# Side-chain replacements in an antibody against a NIPSNAP family protein

The target was a NIPSNAP family protein from Microbacteriaceae.

Target sequence (residues written without a prefix): MITIHLRYQIDPEQLDTFTEYGRRWIRLVNRLGGDHHGYFLPAEGDNDEAFALFSFPSLAAYEQYRRAAETDQECIDAYELVRGTGCIVRFERRFQTPLFGDAAVMGEPA

Starting antibody Fv (heavy chain H: and light chain L:, each numbered sequentially): VH: EVQLVESGGGLVQPGGSLRLSCAASGFFSLFSYSHWVRQAPGKGLEWVASIRNSGSSTSYADSVKGRFTISADTSKNTAYLQMNSLRAEDTAVYYCARDNWDGFVTVVIIGAFLYWGQGTLVTVSS VL: DIQMTQSPSSLSASVGDRVTITCRASQSVYYALAWYQQKPGKAPKLLIYSASFLHSGVPSRFSGSRSGTDFTLTISSLQPEDFATYYCQQDRDYIYTFGQGTKVEIK

Predicted complex (target, then binder):
């Protein structure tokens, strides 16, 4: 299991555009075999920082997701939503091993 | 490491045409954008055109709209600039440039030109 | 359209001097601003992105800052290899606009 952690620097005047970008990517990552844990938008403190987290079973699965997204029309449309707008100035990507709670040990399917 | 090599520059008459190529080595991402930036002799930098490497999105500076066409061939990892109806004011060194939106780098930089070729000279004169 | 007004157009300084170059946007570009170094006969090289972040391999004597629509590139101690022309660039409106450049000459 690998978790991708994204930290965005965004233009606060374009938060509505970024919010739509996030809504689309939650759906798209899930459709393309991932498990999206959500976008985390500015609330208190800095107004230009946002985060996203999603997971894949392996780095190889993430690589296949990236390849599929490159030719997927909905993914293309999502990237074009923010291209050339200055909405997203930069982002950082880290690949991490998640430590989740063990729901399967509680006798319920996860 | 990404390396970019431009070709296709030369001397051309006003009203003529040229096609520039930007061949890239290394990893090629369809999410990445290829850009053309030009510099007239003794002048500053001017952005010309951009394309998403998949071919799905293009943009142009007003000074070249309707005359220039940017394209990409993903099988050859190459971007092209077709320049028609050339004018003396199009005389410049033409650079290709790229971003780093490849899916694996730690810091993805949006809206900056990270990788540059060495340029190809286009001269438009009678 | 967003205009980028860069100043000064040229300057002369000695090795070891602190050098400051400014770029003013005609309207807000937030932090969507980059700085480039270009030496004669060479392609530009990215120095600073997002107004203040050093690109990989750029010496720490380079720094960038923002105050509203005013952006500053600073070289804390000028070195002989810093003789070049410097450009700012914004990316907010689908149009990548460069400043007109600042030539730094070593006195």
């Amino acid at each position: 299991m690998i978790t991708i952690h994204l930290r965005y620097q965004i233009d606060p005047e374009q938060l509505d555009t970024f919010t739509e970008y996030g809504r689309r990517w939650i759906r798209l990552v899930n459709r393309l075999g991932g498990d999206h844990h959500g976008y985390f938008l500015p609330a208190e403190g800095d107004n230009d920082e946002a985060f996203a987290l999603f997971s894949f079973p392996s780095l190889a699965a993430y690589e296949q997701y990236r390849r599929a997204a490159e030719t997927d029309q909905e993914c293309i449309d999502a990237y074009e939503l923010v291209r050339g707008t200055g909405c997203i100035v930069r982002f950082e990507r880290r690949f991490q091993t998640p430590l989740f709670g063990d729901a399967a040990v509680m006798g319920e399917p996860a | 490491e990404v390396q970019l090599v431009e070709s296709g520059g030369g001397l051309v008459q006003p009203g003529g045409s040229l096609r520039l190529s930007c061949a890239a080595s290394g990893f090629f991402s369809l999410f990445s954008y290829s850009h053309w930036v030009r510099q007239a002799p003794g002048k500053g930098l001017e952005w010309v055109a951009s394309i998403r490497n998949s071919g799905s999105s293009t943009s142009y500076a007003d000074s070249v709209k309707g005359r220039f066409t940017i394209s990409a061939d993903t099988s050859k990892n190459t971007a092209y600039l077709q320049m028609n109806s050339l004018r003396a004011e199009d005389t410049a060194v033409y650079y290709c440039a790229r971003d780093n939106w490849d899916g694996f780098v730690t810091v993805v930089i949006i809206g900056a030109f990270l990788y540059w070729g060495q340029g190809t000279l286009v001269t438009v004169s009678s | 359209d967003i205009q980028m007004t860069q100043s000064p157009s040229s300057l002369s300084a000695s090795v070891g001097d602190r050098v400051t170059i400014t770029c003013r946007a005609s309207q807000s570009v937030y932090y969507a601003l980059a700085w480039y170094q270009q030496k004669p006969g060479k392609a530009p090289k990215l120095l600073i992105y997002s107004a203040s972040f050093l690109h990989s391999g750029v010496p720490s004597r380079f720094s960038g800052s923002r105050s509203g629509t005013d952006f500053t590139l600073t070289i804390s101690s000028l070195q002989p290899e810093d003789f070049a022309t410097y450009y700012c660039q914004q990316d907010r409106d689908y149009i990548y606009t460069f400043g007109q450049g600042t030539k730094v000459e070593i006195k």

All structures and changes in binding were predicted by computation, and none was measured in the laboratory.

## The heavy-chain loops and the target's helices

The first variant, H:F104W in CDR-H3, was predicted to be harmless, with no clear gain or loss. H:Phe104 lay against the target's helical residues Tyr62 and Glu63 and against Phe95 on a strand. The larger tryptophan ring met the same partners, which may explain why it added nothing here. The starting design was retained.

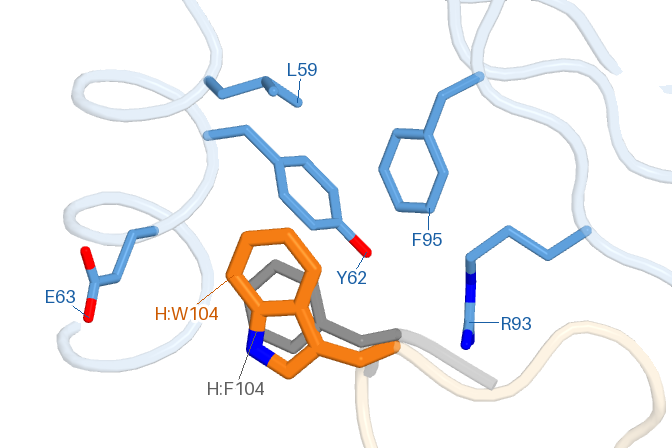
H:F104W is shown with the old side chain in gray, the new one in orange and target residues, including Tyr62, Glu63 and Phe95, in blue. Only one of the repeated predictions is pictured each time, with dashes for its possible hydrogen bonds; a bond that most other predictions lack is treated as absent in the text.

Combining H:L30M in CDR-H1 with H:T106E in CDR-H3 was predicted to be harmful. H:Leu30 had rested on Glu70, whereas methionine only grazed Glu70 and Thr71. H:Thr106 had paired its backbone with that of the strand residue Arg93, and glutamate exchanged this for a hydrogen bond to Tyr62. Nearby, H:Gly103 lost its own bond to Tyr62. Disturbed backbone pairing was a plausible cause, although neither replacement was tried alone. Both were dropped.

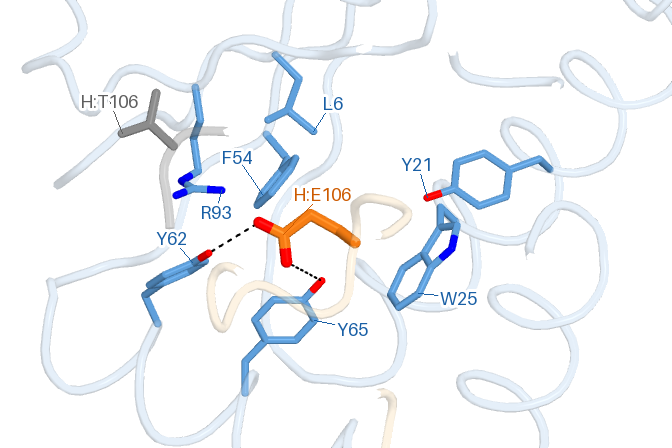
H:T106E is shown near target Tyr62, Tyr65 and Arg93, with the old binder laid onto the new pose.

H:F31I in CDR-H1 was predicted to be helpful and gave a new best design so far. Phenylalanine had spread across Arg66, Ala69, Glu70 and Tyr79, while the more compact isoleucine touched only Glu70 and Tyr79. In CDR-H2, H:Arg52 left Ile76 and formed a salt bridge with Glu80. The smaller hydrophobic side chain may have let the loops settle more comfortably against the helices, even though it covered less of the target.

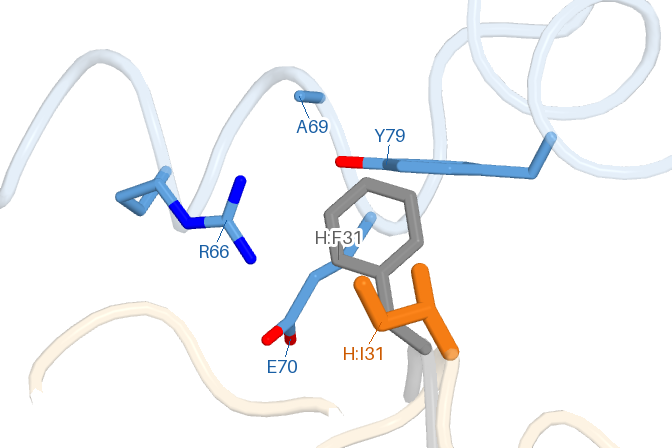
H:F31I is shown beside target Arg66, Ala69, Glu70 and Tyr79.

Further along CDR-H1, H:Y33S was predicted to be very harmful and was discarded. H:Tyr33 had hydrogen-bonded to Glu80 and leaned against Arg83. Serine also has a hydroxyl, but it lacks the ring and the reach, and it kept only a faint contact with Arg83. H:Arg52 also ended up close to Arg83, so repulsion between positive charges may have added to the loss.

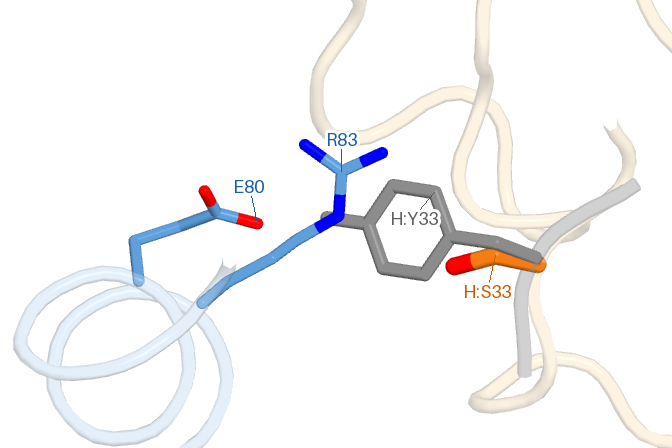
H:Y33S is shown with target Glu80 and Arg83.

The prediction for H:S29I in CDR-H1 together with H:F104T was also very harmful. H:Ser29 had hydrogen-bonded to Glu70, and H:Phe104 had covered Tyr62 and Glu63, but neither new residue stayed in contact with the target. Backbone hydrogen bonds disappeared along CDR-H3 as well, from H:Gly103 to Tyr62, H:Val105 to Arg93 and H:Leu110's position, then H:Ile110, to Val89. Removing an aromatic anchor may have loosened the loop, though the two effects could not be separated. Neither replacement was kept.

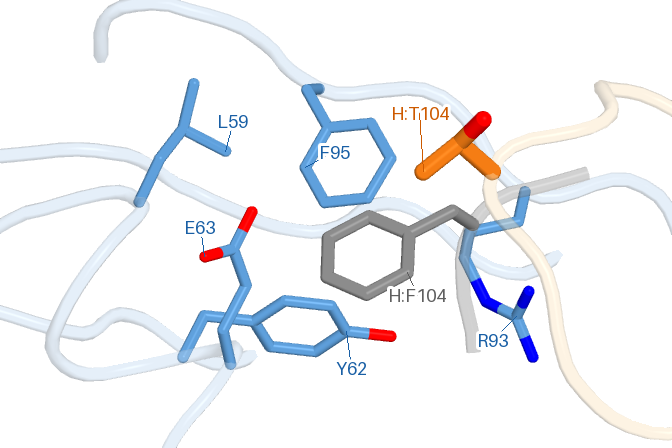
H:F104T is shown facing target Tyr62, Glu63 and Phe95.

Tried again with H:Ile31 in place, H:F104W was predicted to be helpful and joined the best design so far. In this background, phenylalanine touched Tyr62 and Glu63 but no longer reached Phe95, and tryptophan restored that contact. Elsewhere, H:Arg52 traded its Glu80 salt bridge for a bond to the Glu70 backbone, and H:Ser29 released Glu70. The broader ring probably mattered now because it had a gap to fill, which suggests that a neutral replacement can deserve another try after the design changes.

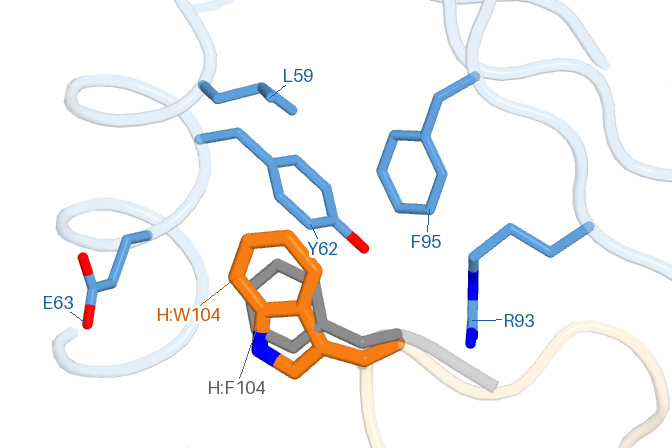
H:F104W is shown among target Leu59, Tyr62, Glu63, Arg93 and Phe95.

## CDR-H3 along the target's strand

H:V108I was predicted to be harmful, so valine stayed. H:Val108 paired its backbone with that of Phe91 and also nestled against that residue. Isoleucine preserved both interactions and extended to Arg93, while L:Tyr30 lost its close fit with Asp48. The extra methyl group may have crowded a snug site, but the contacts gave no clear explanation.

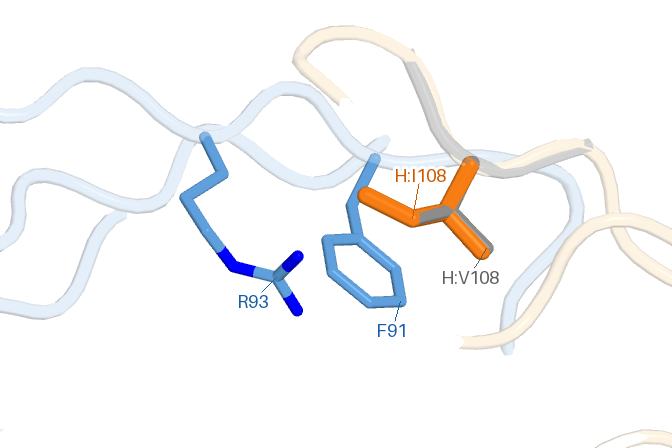
H:V108I is shown next to target Phe91 and Arg93.

A variant carrying both H:Y33F and H:V108F was predicted to be very harmful and was set aside. Without a hydroxyl, H:Phe33 still lay against Arg83 but lost the hydrogen bonds to Glu80 and Arg83. H:Phe108 held on to Phe91 and reached Arg93, yet the flanking backbone bonds from H:Val105 to Arg93 and H:Ile110 to Val89 were lost. Either the missing polar contacts or a bulky ring prying the loop from the strand could have contributed.

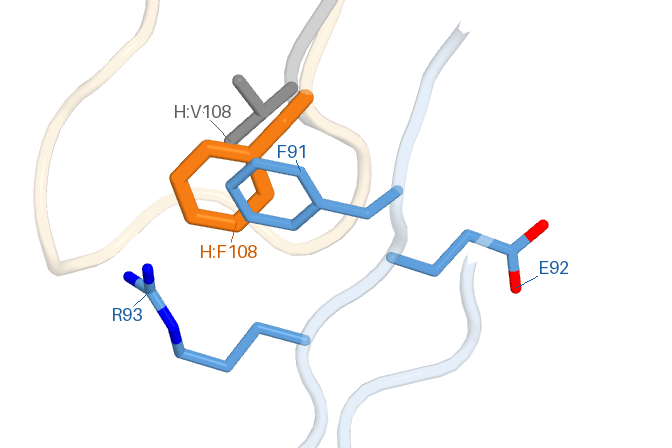
H:V108F is shown alongside target Phe91, Glu92 and Arg93.

Together, H:I110L in CDR-H3 and L:R92N in CDR-L3 were predicted to be helpful, and both entered the best design so far. Leucine kept isoleucine's contacts with Ile88 and Phe91 and its backbone pairing with Val89, and it also settled against Val89. L:Asn92 gave up arginine's salt bridge to Asp11 and only brushed Gly84 and Thr85, while neighboring L:Asp91 came into contact with Gly84. Leucine's branching may have suited the hydrophobic patch, or CDR-L3 may have sat better on the target's loop. Neither replacement could be credited alone.

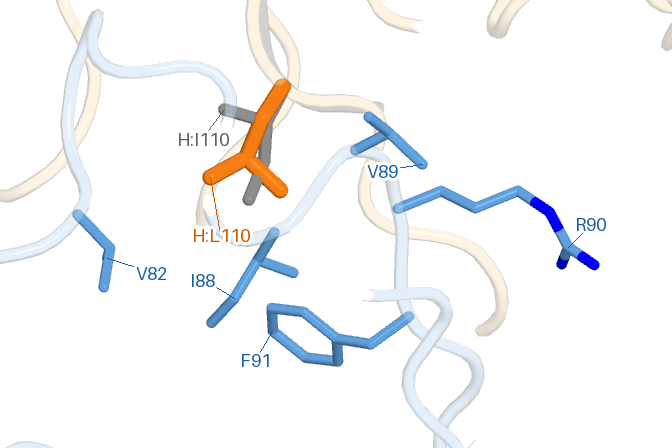
H:I110L is shown with target Ile88, Val89 and Phe91.

At the adjacent position, H:G111N was predicted to be very harmful and was rejected. Glycine had made no lasting contact with the target, and asparagine merely skimmed Gly86, Ile88 and Val89. In CDR-L3, L:Asp91 lost Gly84 and L:Tyr94 lost Thr85, although the latter gained a bond to the Arg83 backbone. Glycine takes little room and permits unusual backbone angles, so it may have been supporting the shape of the loops.

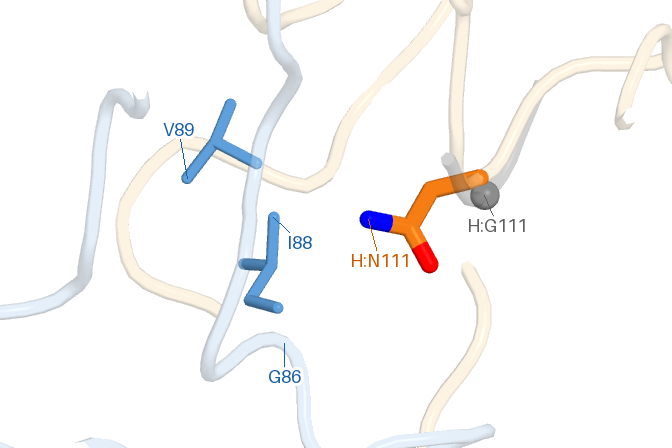
H:G111N is shown near target Gly86, Ile88 and Val89.

Shrinking a CDR-H3 ring with H:W101F was predicted to be harmful. Tryptophan had spanned Tyr79, Val82, Arg83 and Phe91, bridging helix and strand, whereas phenylalanine reached only Tyr79 and Phe91. With no other contact changes, the smaller ring most likely left part of this surface uncovered. Tryptophan was retained.

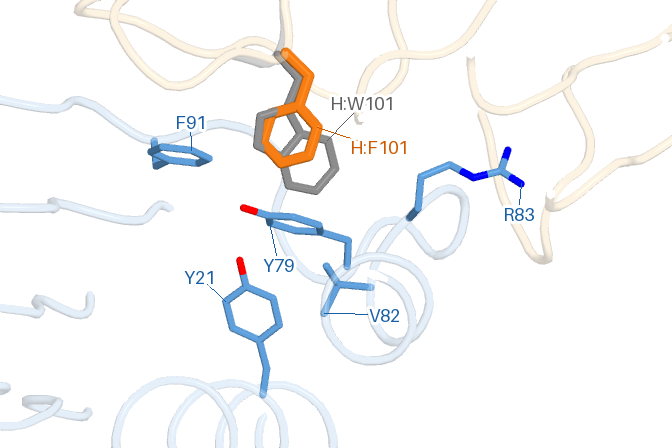
H:W101F is shown among target Tyr79, Val82, Arg83 and Phe91.

Repeated in the design containing H:Leu110 and L:Asn92, H:V108I was again predicted to be harmful and was left out. Isoleucine kept the interactions with Phe91 and added Arg93, this time with nothing lost elsewhere. The contacts did not account for the penalty, but its recurrence suggested that valine already had a suitable size.

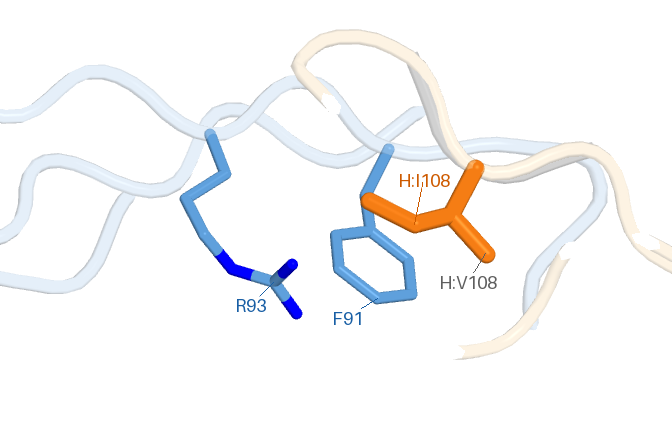
H:V108I is shown against target Phe91 and Arg93.

## The light-chain loops and neighboring CDR-H3

Pairing H:V108I with L:F53Y in CDR-L2 was predicted to be harmful, and neither was carried forward. Isoleucine once more touched Arg93 as well as Phe91. L:Tyr53 kept phenylalanine's contact with Arg90 and added a hydrogen bond to it. Because H:V108I had been unfavorable by itself, it could have explained the outcome, leaving the value of the tyrosine unresolved.

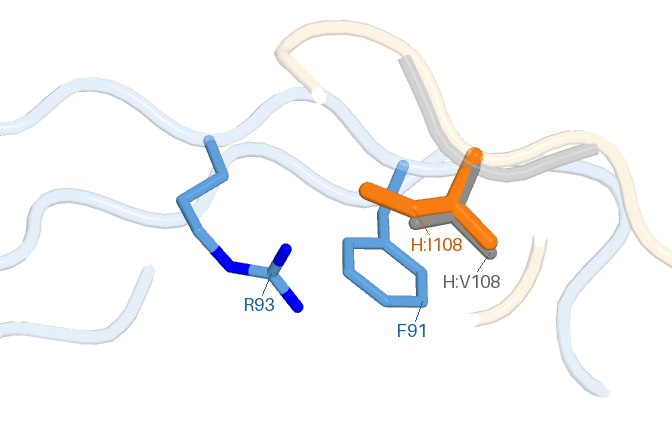
The H:V108I replacement of this pair is shown with target Phe91 and Arg93.

In CDR-L1, L:Y30R was predicted to be harmful. L:Tyr30 had fitted against Ile10, Asp11, Pro12, Asp48 and Val89, with hydrogen bonds to Asp48 and the Ile10 backbone. A positive charge might seem suited to those aspartates, but arginine touched only Gln14. The site appeared to favor the ring and its hydroxyl over a flexible charged chain, and tyrosine stayed.

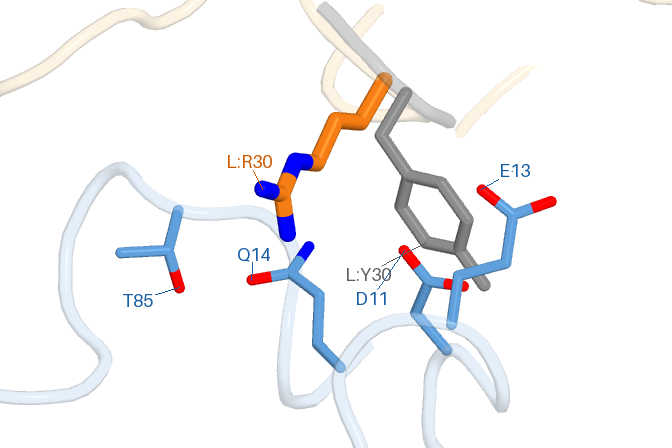
L:Y30R is shown near target Asp11, Glu13, Gln14 and Thr85, with the old binder laid onto the new pose.

A smaller residue at the same position, L:Y30V, was likewise predicted to be harmful and was not adopted. Valine kept none of tyrosine's contacts, presumably because it was too short to reach. Polar contacts also shifted in the heavy chain, where H:Asp99 gained a salt bridge to Arg83 while H:Tyr33 lost its hydrogen bond to that residue. As with arginine, gains elsewhere did not appear to make up for the missing tyrosine.

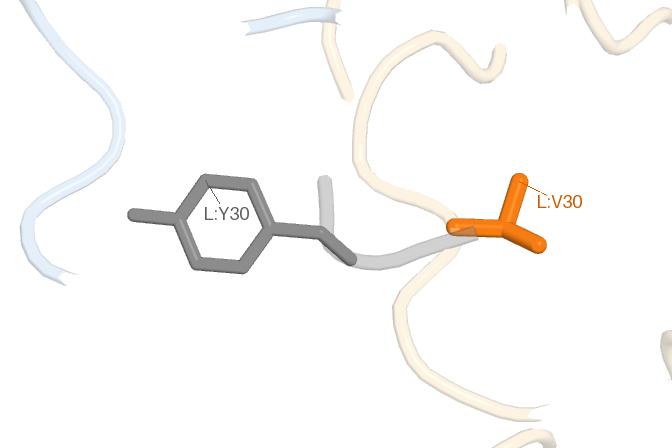
L:Y30V is shown with the old binder laid onto the new pose and no target residue close enough to be drawn.

The double replacement H:W101F and H:V108I was predicted to be very harmful and was discarded. As in the single variants, H:Phe101 lost Val82 and Arg83, and H:Ile108 extended to Arg93. The light chain also lost the bond from L:Tyr30 to the Ile10 backbone and the contact between L:Asp91 and Gly84. Each replacement had been unfavorable alone, and their costs seemed to accumulate.

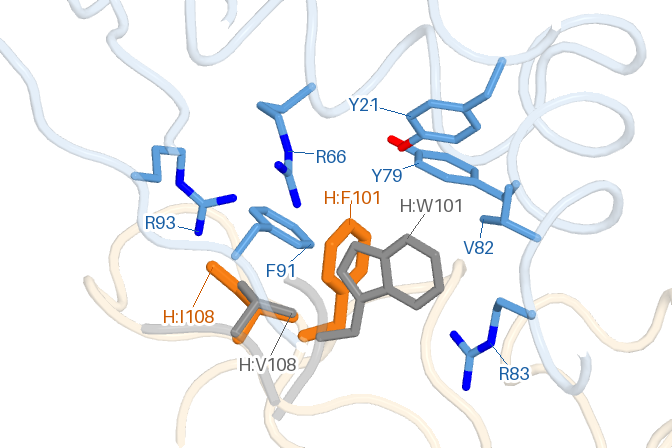
H:W101F and H:V108I are shown with target Tyr79, Val82, Arg83, Phe91 and Arg93.

L:A32V in CDR-L1 was predicted to be harmless but brought no clear benefit, so alanine remained. Alanine had lightly touched Gly86 and Val89, and valine met both more firmly. However, L:Tyr30 lost its bond to the Ile10 backbone and L:Tyr94 lost contact with Thr85. The closer local fit may have been offset by these changes in its neighbors.

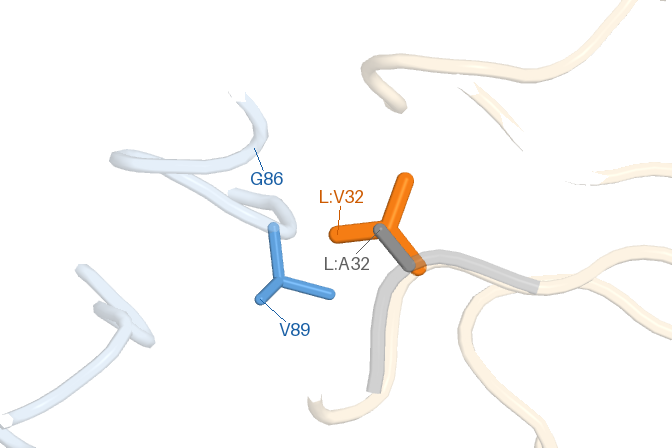
L:A32V is shown beside target Gly86 and Val89.

## The interface as a whole

The best design overall carried H:F31I, H:F104W, H:I110L and L:R92N. It was predicted to be a large improvement over the starting antibody, with moderate confidence in the modelled interface.

Final design: VH: EVQLVESGGGLVQPGGSLRLSCAASGFFSLISYSHWVRQAPGKGLEWVASIRNSGSSTSYADSVKGRFTISADTSKNTAYLQMNSLRAEDTAVYYCARDNWDGWVTVVILGAFLYWGQGTLVTVSS VL: DIQMTQSPSSLSASVGDRVTITCRASQSVYYALAWYQQKPGKAPKLLIYSASFLHSGVPSRFSGSRSGTDFTLTISSLQPEDFATYYCQQDNDYIYTFGQGTKVEIK

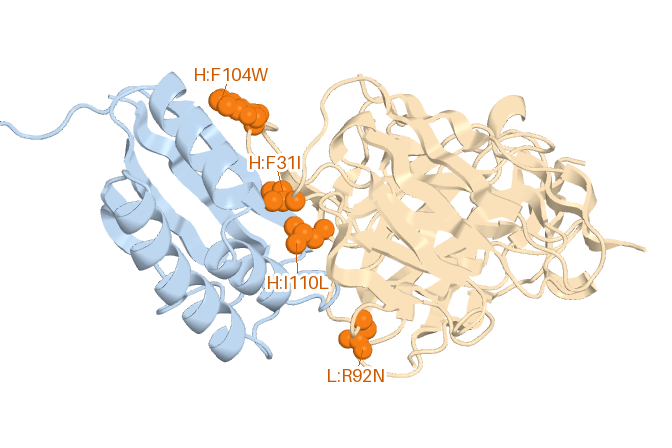
The whole final complex is shown with the target in pale blue, the binder in pale orange and the side chains that differ from the start as orange spheres.

The predictions favored a CDR-H3 that paired its backbone with the target's strand, through H:Thr106 at Arg93, H:Val108 at Phe91 and H:Leu110 at Val89. Along this stretch they preferred compact valine at H:108 and glycine at H:111. Leucine at H:110 was favored in combination with asparagine at L:92. Where helix and strand met, broad tryptophan rings did best, with H:Trp101 across Tyr79, Val82, Arg83 and Phe91, and H:Trp104 across Leu59, Tyr62, Glu63 and Phe95 once isoleucine occupied H:31.

On either side, the predictions favored tyrosines that supplied both a ring and a hydrogen bond: H:Tyr33 at Glu80 and Arg83, and L:Tyr30 at Ile10 and Asp48. They argued against shrinking these aromatic anchors, adding bulk at H:108 or H:111, and disturbing the backbone pairing, even when a replacement offered new contacts in return.